# Mutating a minibinder against activating transcription factor 7-interacting protein 1-like

The target is activating transcription factor 7-interacting protein 1-like, from *Cloeon dipterum*.

Target sequence: MRQLFKPGICRFSELMGPPTLPHPAPLPSVPFIPPRPGWKQPPPEPHLKVRAKPNGGIMLSWNLKFNSDHEDIKFYRIYAYEETSEEPSQLLWRTVGDVVALTLPMACTLTQFKEGYTYHFAVRAVDMRNRLGQSSNIVSIHLKPPNHSKL

Starting binder: EEEIDIEDYEDLLDELTFISKEEFEKEVKELKKEGYKVKIKEKGNIYLIIVNEKKGDYKIDAVALKAIKN

Modelled complex:
């Protein structure tokens, strides 16, 4: 029964219980800080990439459209979300660390993540006024266990 | 303590920025003044700045790749 419920009847099925959300849950929002006289613009969102390093670990790399209208960036805050068998939750987001701002583009390498898990990452810039910028895009990676080519 | 190689950061080569030697030296000097442990790797006119940081159980290496003009 590929069409037990017709398109209009699909709404009944959707009302039978709460919808399950996919991982990751959205990164929690941050409070808006109103601009003050003399402040430059808060940091724009980073554009984030992820890959596994050949020798283990994770590499995050990013750039952003930074210009003289922005306040200087103090550091970047790295967020990670480990998928488990639990339901998606914003509480699964953790701060991994704050990375000193270097001249863009930047990368960081992270170690001590578990093989066999799927991780999601996001980055925000924090400026010299202590404002968190908009979140980067979310990137995802599955860390495979060591591959045995002996099958 | 792992050896870090410029080739490991190929993602940054596509967006490589050029700075003056004076700007590069100023950034390194300010990082050291703030107490960071800074490592520099060099290949030709390309420089990798590595700042080792630790947060709880995570080891974090902040990295930037630069090309030096002049």
């Amino acid at each position: 029964m590929r069409q037990l419920f017709k398109p209009g009847i699909c709404r009944f099925s959707e009302l039978m219980g709460p919808p399950t959300l996919p991982h990751p849950a959205p990164l929690p929002s941050v409070p808006f800080i109103p601009p003050r006289p003399g402040w430059k613009q808060p940091p724009p969102e980073p554009h984030l990439k992820v890959r596994a390093k050949p020798n283990g670990g994770i590499m995050l790399s990013w750039n952003l459209k930074f210009n003289s209208d922005h306040e200087d960036i103090k550091f970047y805050r790295i967020y990670a979300y480990e998928e488990t068998s639990e339901e998606p939750s914003q509480l699964l987001w953790r701060t991994v660390g704050d990375v000193v701002a270097l001249t863009l583009p930047m990368a960081c390498t992270l170690t001590q993540f578990k093989e066999g898990y799927t991780y999601h990452f996001a980055v925000r810039a924090v400026d010299m006024r202590n404002r968190l910028g908009q979140s980067s895009n979310i990137v995802s990676i599955h860390l495979k266990p060591p591959n045995h080519s002996k099958l | 303590e792992e050896e870090i190689d410029i080739e490991d950061y190929e993602d940054l080569l596509d967006e490589l920025t050029f700075i003056s030697k004076e700007e590069f030296e100023k950034e390194v000097k300010e990082l050291k003044k703030e107490g960071y442990k800074v490592k520099i790797k060099e290949k030709g006119n390309i420089y990798l700045i590595i700042v080792n940081e630790k947060k709880g159980d995570y080891k974090i290496d902040a990295v930037a790749l630069k090309a030096i003009k002049n």

Every structure and binding outcome here comes from computation rather than experiment.

## Design 1: E27K/E53M

Q: Does E27K/E53M outperform the starting binder?

A: No, it is predicted to underperform. On binder helix 2, Glu27 hydrogen-bonds to target Thr103, whereas lysine bonds to the backbone of target Ala101. On strand 3, methionine trades Glu53's hydrogen bond to the target's Val100 backbone for packing against neighboring Val99. Either lost bond could matter.

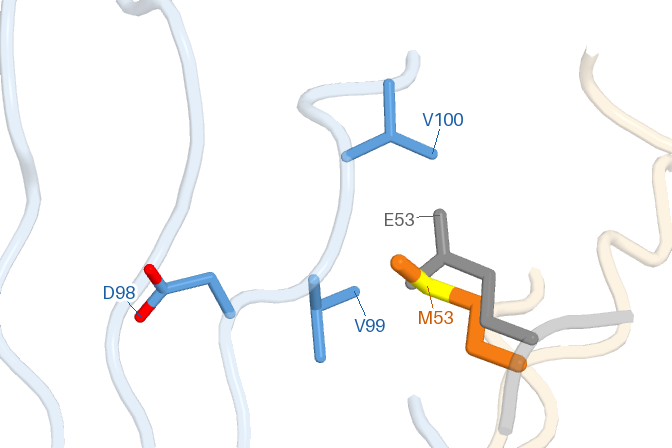
E53M beside target Asp98, Val99 and Val100, with the old side chain gray, the new one orange and target residues blue. The close-ups each come from a single predicted structure, whose polar contacts are dashed; the discussion ignores those that don't recur across predictions.

## Design 2: E27N/D61L

Q: If E27N/D61L were made, would binding suffer?

A: Yes, predicted binding would suffer. Leu61 preserves binder strand 4's backbone bond to target Thr109, but the shorter Asn27 loses the hydrogen bonds to target Thr103. That loss is a plausible cause, though neither mutation is tested alone.

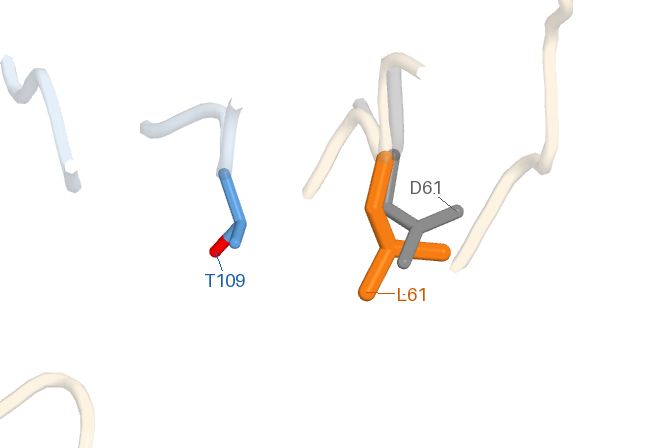
D61L beside target Thr109.

## Design 3: D11Y/K66Y

Q: Is D11Y/K66Y worth pursuing?

A: Not for predicted binding, which is about unchanged. On binder helix 1, Tyr11 replaces a salt bridge to target Arg51 with packing and a hydrogen bond to target Ser61. Binder Tyr66 rests against target Thr103, as lysine does. Gains and losses may cancel.

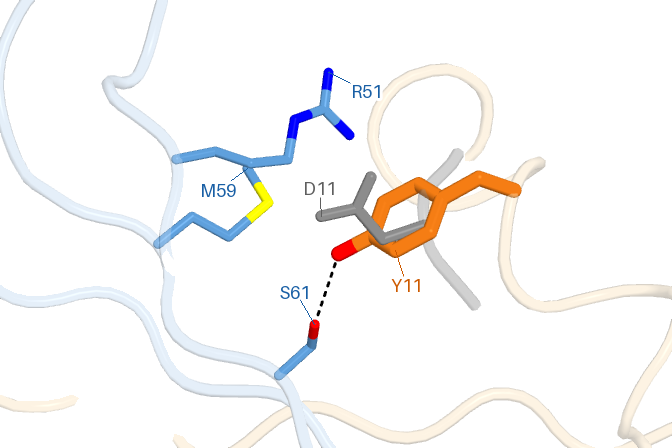
D11Y beside target Arg51, Met59 and Ser61.

## Design 4: E15Q/A64S

Q: True or false: compared with the running best, E15Q/A64S changes binding very little.

A: False; modelled binding deteriorates. Binder Gln15 hydrogen-bonds to target Asn63, and binder Ser64 to the target's Thr103 backbone. However, binder Leu12 loses target Met106 and Ala107, and the new bonds may not repay that lost packing.

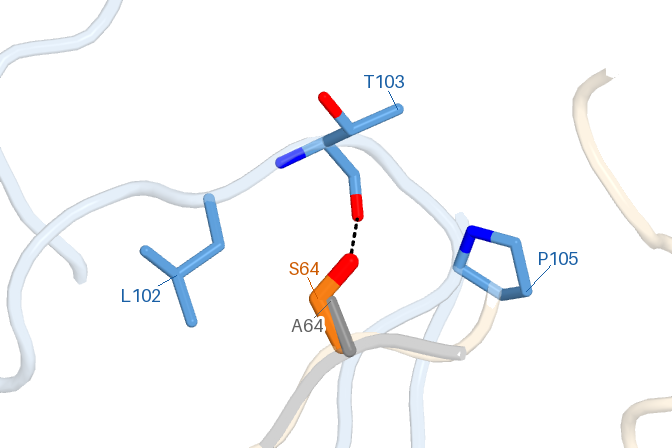
A64S beside target Leu102, Thr103 and Pro105.

## Design 5: L12Y/L65I

Q: How does L12Y/L65I alter the interaction?

A: The predicted interaction is diminished. Leu12, on binder helix 1, lies against target Pro105, Met106 and Ala107, while tyrosine meets target Lys49 and Ser61 instead. Binder position 65 only grazes the target either way, so leaving the nonpolar patch seems the likelier cause.

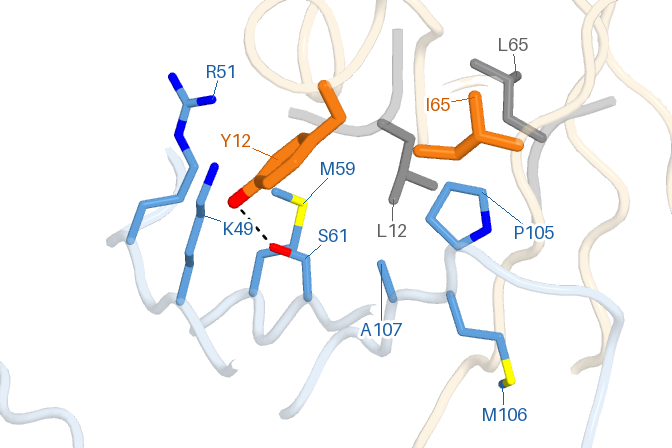
L12Y/L65I with target Lys49, Ser61, Pro105, Met106 and Ala107.

## Design 6: K55F

Q: Does K55F outperform the running best at binding?

A: Yes, it is predicted to, and it replaces the starting binder as the running best. On binder strand 3, Lys55 contacts target Gly97, while phenylalanine also covers target Asp98 and Val99. The broad ring probably buries more of this target strand than a flexible, charged chain can.

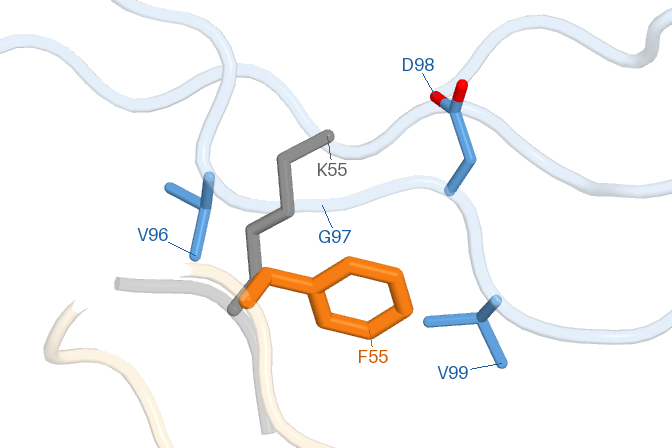
K55F beside target Gly97, Asp98 and Val99.

## Design 7: L12I/I60M

Q: Would binding suffer with L12I/I60M?

A: Yes, predicted binding would suffer greatly. Binder Ile12 keeps target Pro105 but gives up Met106 and Ala107. On binder strand 4, Met60 exchanges target Val96 for Gly97, while binder Phe55 loses target Val99. Both mutations remain hydrophobic, suggesting that shape matters.

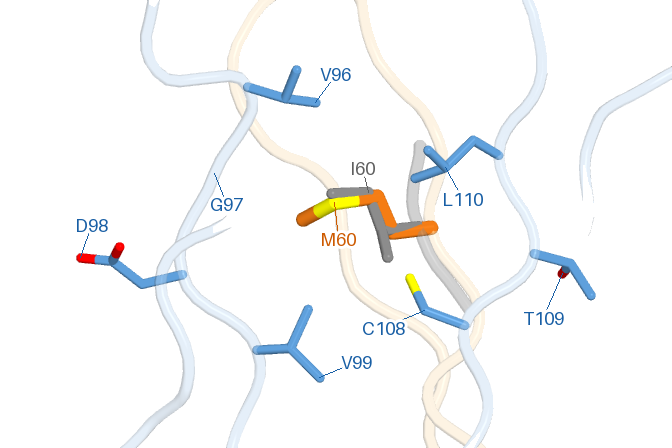
I60M among target Val96, Gly97, Val99, Cys108 and Leu110.

## Design 8: E15A

Q: Is E15A worth pursuing?

A: Not for binding, which is computed to stay about level. Alanine on binder helix 1 keeps contact with target Pro105 but drops the hydrogen bond to target Asn63, so that bond appears dispensable.

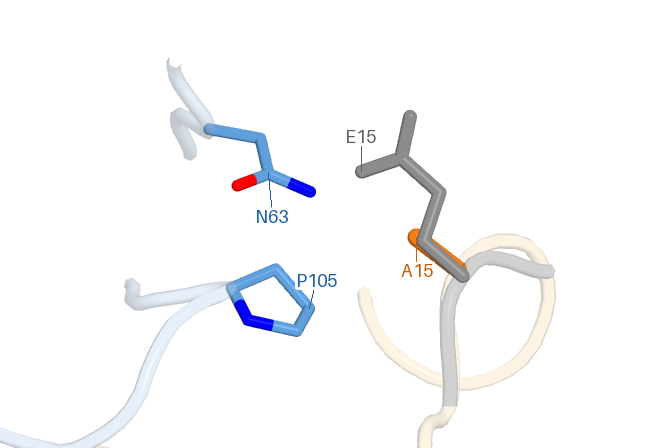
E15A beside target Asn63 and Pro105.

## Design 9: V63K

Q: True or false: V63K changes binding very little.

A: False; predicted binding deteriorates sharply. Binder strand 4 retains its backbone bond to target Ala107, and lysine adds a hydrogen bond to target Thr109. Its positive charge, however, sits near target Lys53, and repulsion probably outweighs the gain.

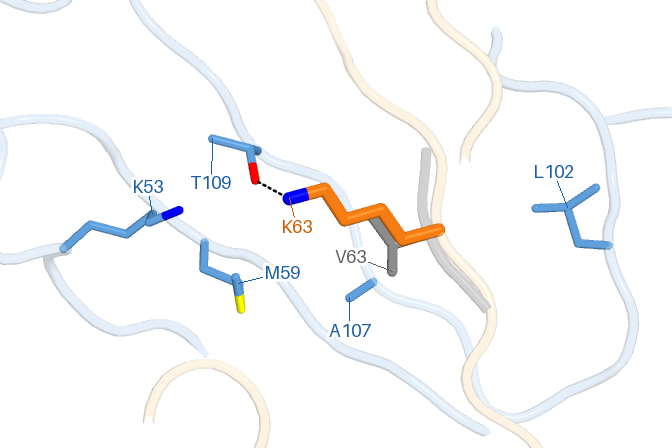
V63K beside target Lys53, Ala107 and Thr109.

## Design 10: L12E

Q: How does L12E alter the interaction?

A: The modelled interaction is diminished. Binder Glu12 gains a salt bridge to target Arg51 and a hydrogen bond to target Ser61, but abandons the target's Pro105–Ala107 patch. Covering that nonpolar surface appears to be worth more.

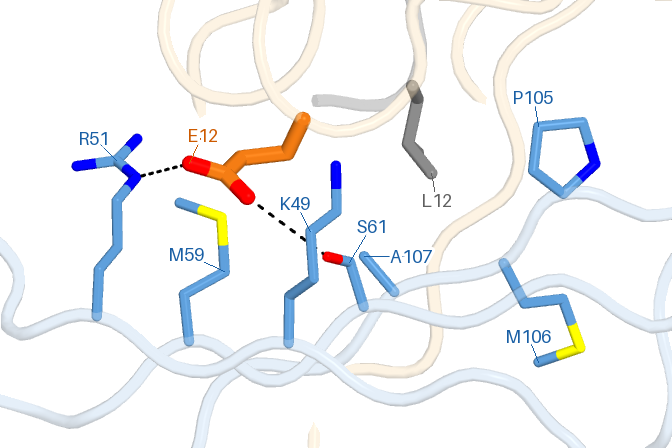
L12E with target Arg51, Ser61, Pro105, Met106 and Ala107.

## Design 11: L31K

Q: Does L31K outperform the running best?

A: No, it is expected to bind less well. On binder helix 2, lysine keeps leucine's contact with target Leu102 and adds Val100, while binder Phe55 loses target Val99. Placing a charge against hydrophobic side chains is probably costly.

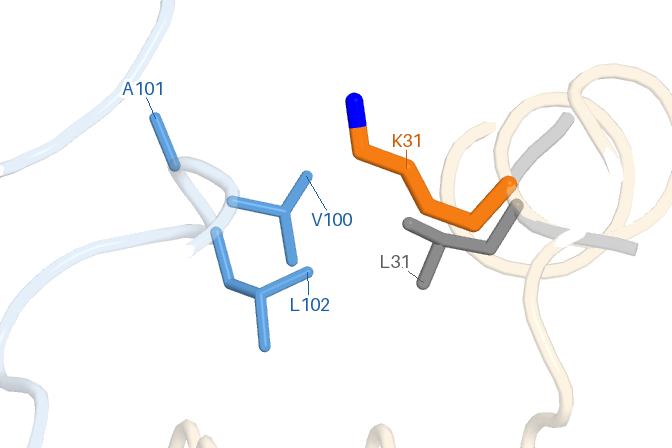
L31K beside target Val100 and Leu102.

## Design 12: A62S/V63I

Q: If A62S/V63I were made, would binding suffer?

A: No, predicted binding would improve, and both mutations join K55F in the running best. On binder strand 4, Ser62 only skims the target, like alanine, and Ile63 keeps valine's backbone bond and packing with target Ala107. Isoleucine may fit more snugly, but the contacts do not clearly explain the gain or single out either mutation.

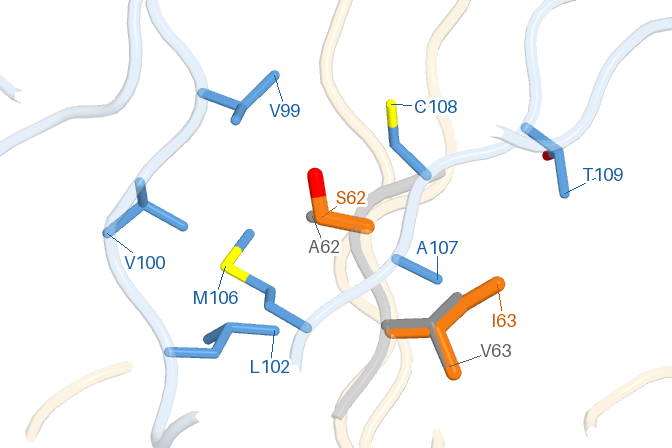
A62S/V63I with target Val99, Leu102, Met106, Ala107 and Cys108.

## Design 13: E27K

Q: Is E27K worth pursuing for binding?

A: No, it is predicted to bind worse. Binder Lys27 again bonds to the target backbone at Ala101 instead of Thr103. Now isolated, the mutation suggests that glutamate suits this loop better, perhaps because it accepts hydrogen bonds whereas lysine donates them.

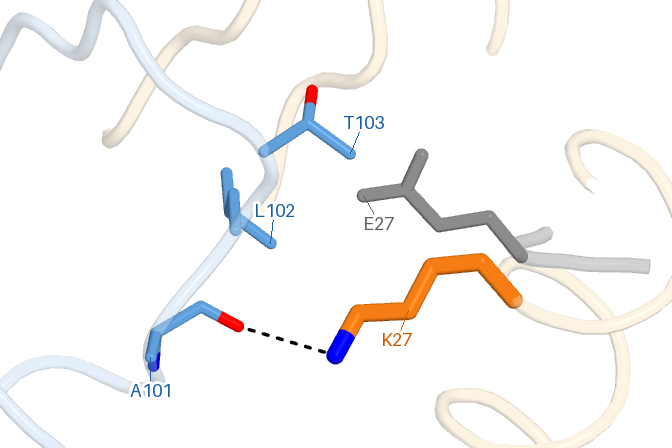
E27K beside target Ala101 and Thr103.

## Design 14: E15G

Q: True or false: E15G changes binding very little.

A: True, according to the prediction. Binder Gly15 loses target Asn63 and scarcely reaches Pro105. Together with E15A, this suggests that the side chain contributes little.

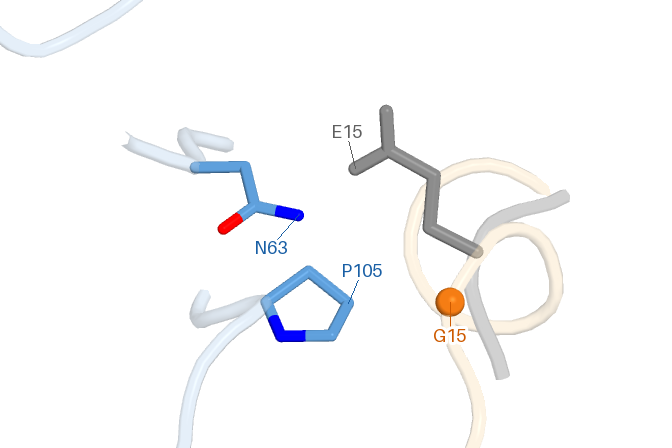
E15G beside target Asn63 and Pro105.

## Design 15: T17P/E53Q

Q: How does T17P/E53Q alter the interaction?

A: It leaves the predicted interaction essentially unaltered. Pro17, on binder strand 1, settles against target Thr103. Binder Gln53 preserves the hydrogen bond to the target's Val100 backbone, so this bond may matter more than the charge.

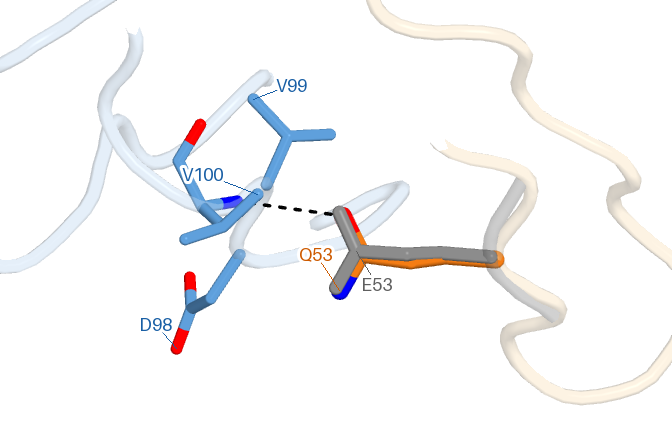
E53Q beside target Asp98, Val99 and Val100.

## Design 16: V51M

Q: Does V51M outperform the running best?

A: No, its predicted binding is far weaker. On binder strand 3, both side chains contact target Val100 and Leu102, yet with methionine, binder Leu12 loses target Met106 and Ala107. The longer chain may shift how the whole binder sits.

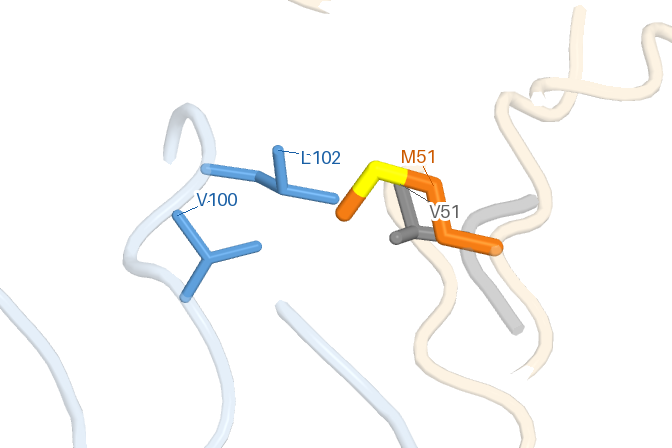
V51M beside target Val100 and Leu102.

## Design 17: S62K/I63N

Q: Would binding suffer with S62K/I63N?

A: Yes, computed binding would suffer severely. Binder Lys62 finds no stable partner on the target, and binder Asn63 loses the backbone bond and packing with target Ala107. Binder Leu12 also loses target Met106 and Ala107. Together, the mutations probably disrupt the pairing of binder and target strands.

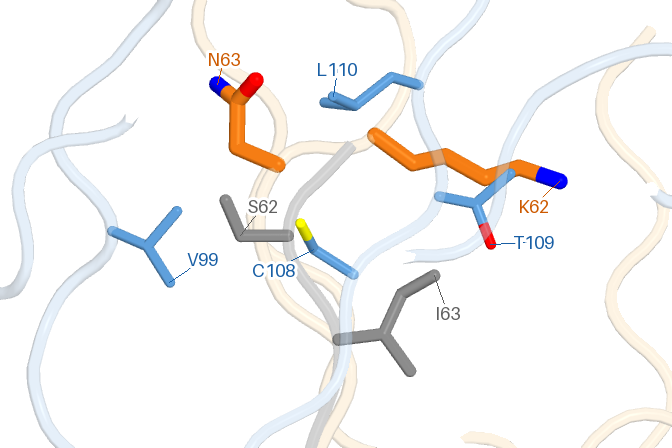
S62K/I63N near target Val99, Cys108, Thr109 and Leu110, with the old binder laid onto the new pose.

## The final design: K55F/A62S/V63I

Design 12 is the best overall. It is predicted to bind far better than the start, with a confidently modelled interface.

Final binder: EEEIDIEDYEDLLDELTFISKEEFEKEVKELKKEGYKVKIKEKGNIYLIIVNEKFGDYKIDSIALKAIKN

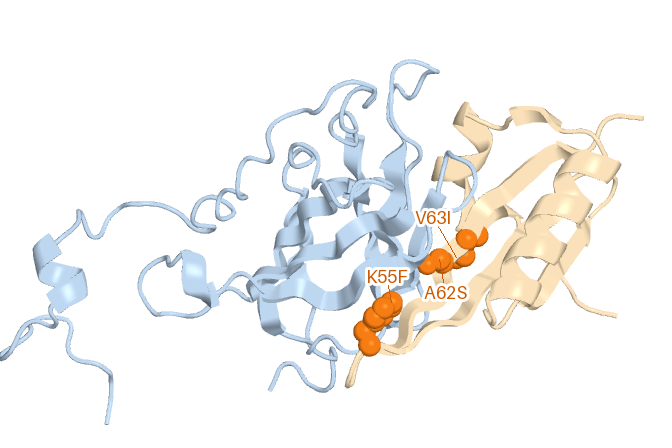
The final complex, with the target pale blue, the binder pale orange and the K55F/A62S/V63I side chains as orange spheres.

## What this target wants from a binder

The predictions favor strand pairing surrounded by well-fitted hydrophobic side chains. Binder positions 61 and 63 make backbone bonds to target Thr109 and Ala107, and the best combination tried has a small serine at 62 with isoleucine at 63. Around them, binder Leu12 covers target Pro105–Ala107, binder Phe55 spans target Gly97–Val99, and binder Ile60 meets target Val99, Cys108 and Leu110. The binder's Leu31 and compact Val51 cover target Val100 and Leu102.

The predictions also favor hydrogen-bond acceptors facing the target backbone: glutamate at binder position 27, and glutamate or apparently glutamine at 53. Binder position 15 tolerates losing its side chain.

They disfavor lysine at binder positions 27, 31 and 63, methionine at 51, and replacements that pull position 12 off its nonpolar patch, even when those add a hydrogen bond or salt bridge.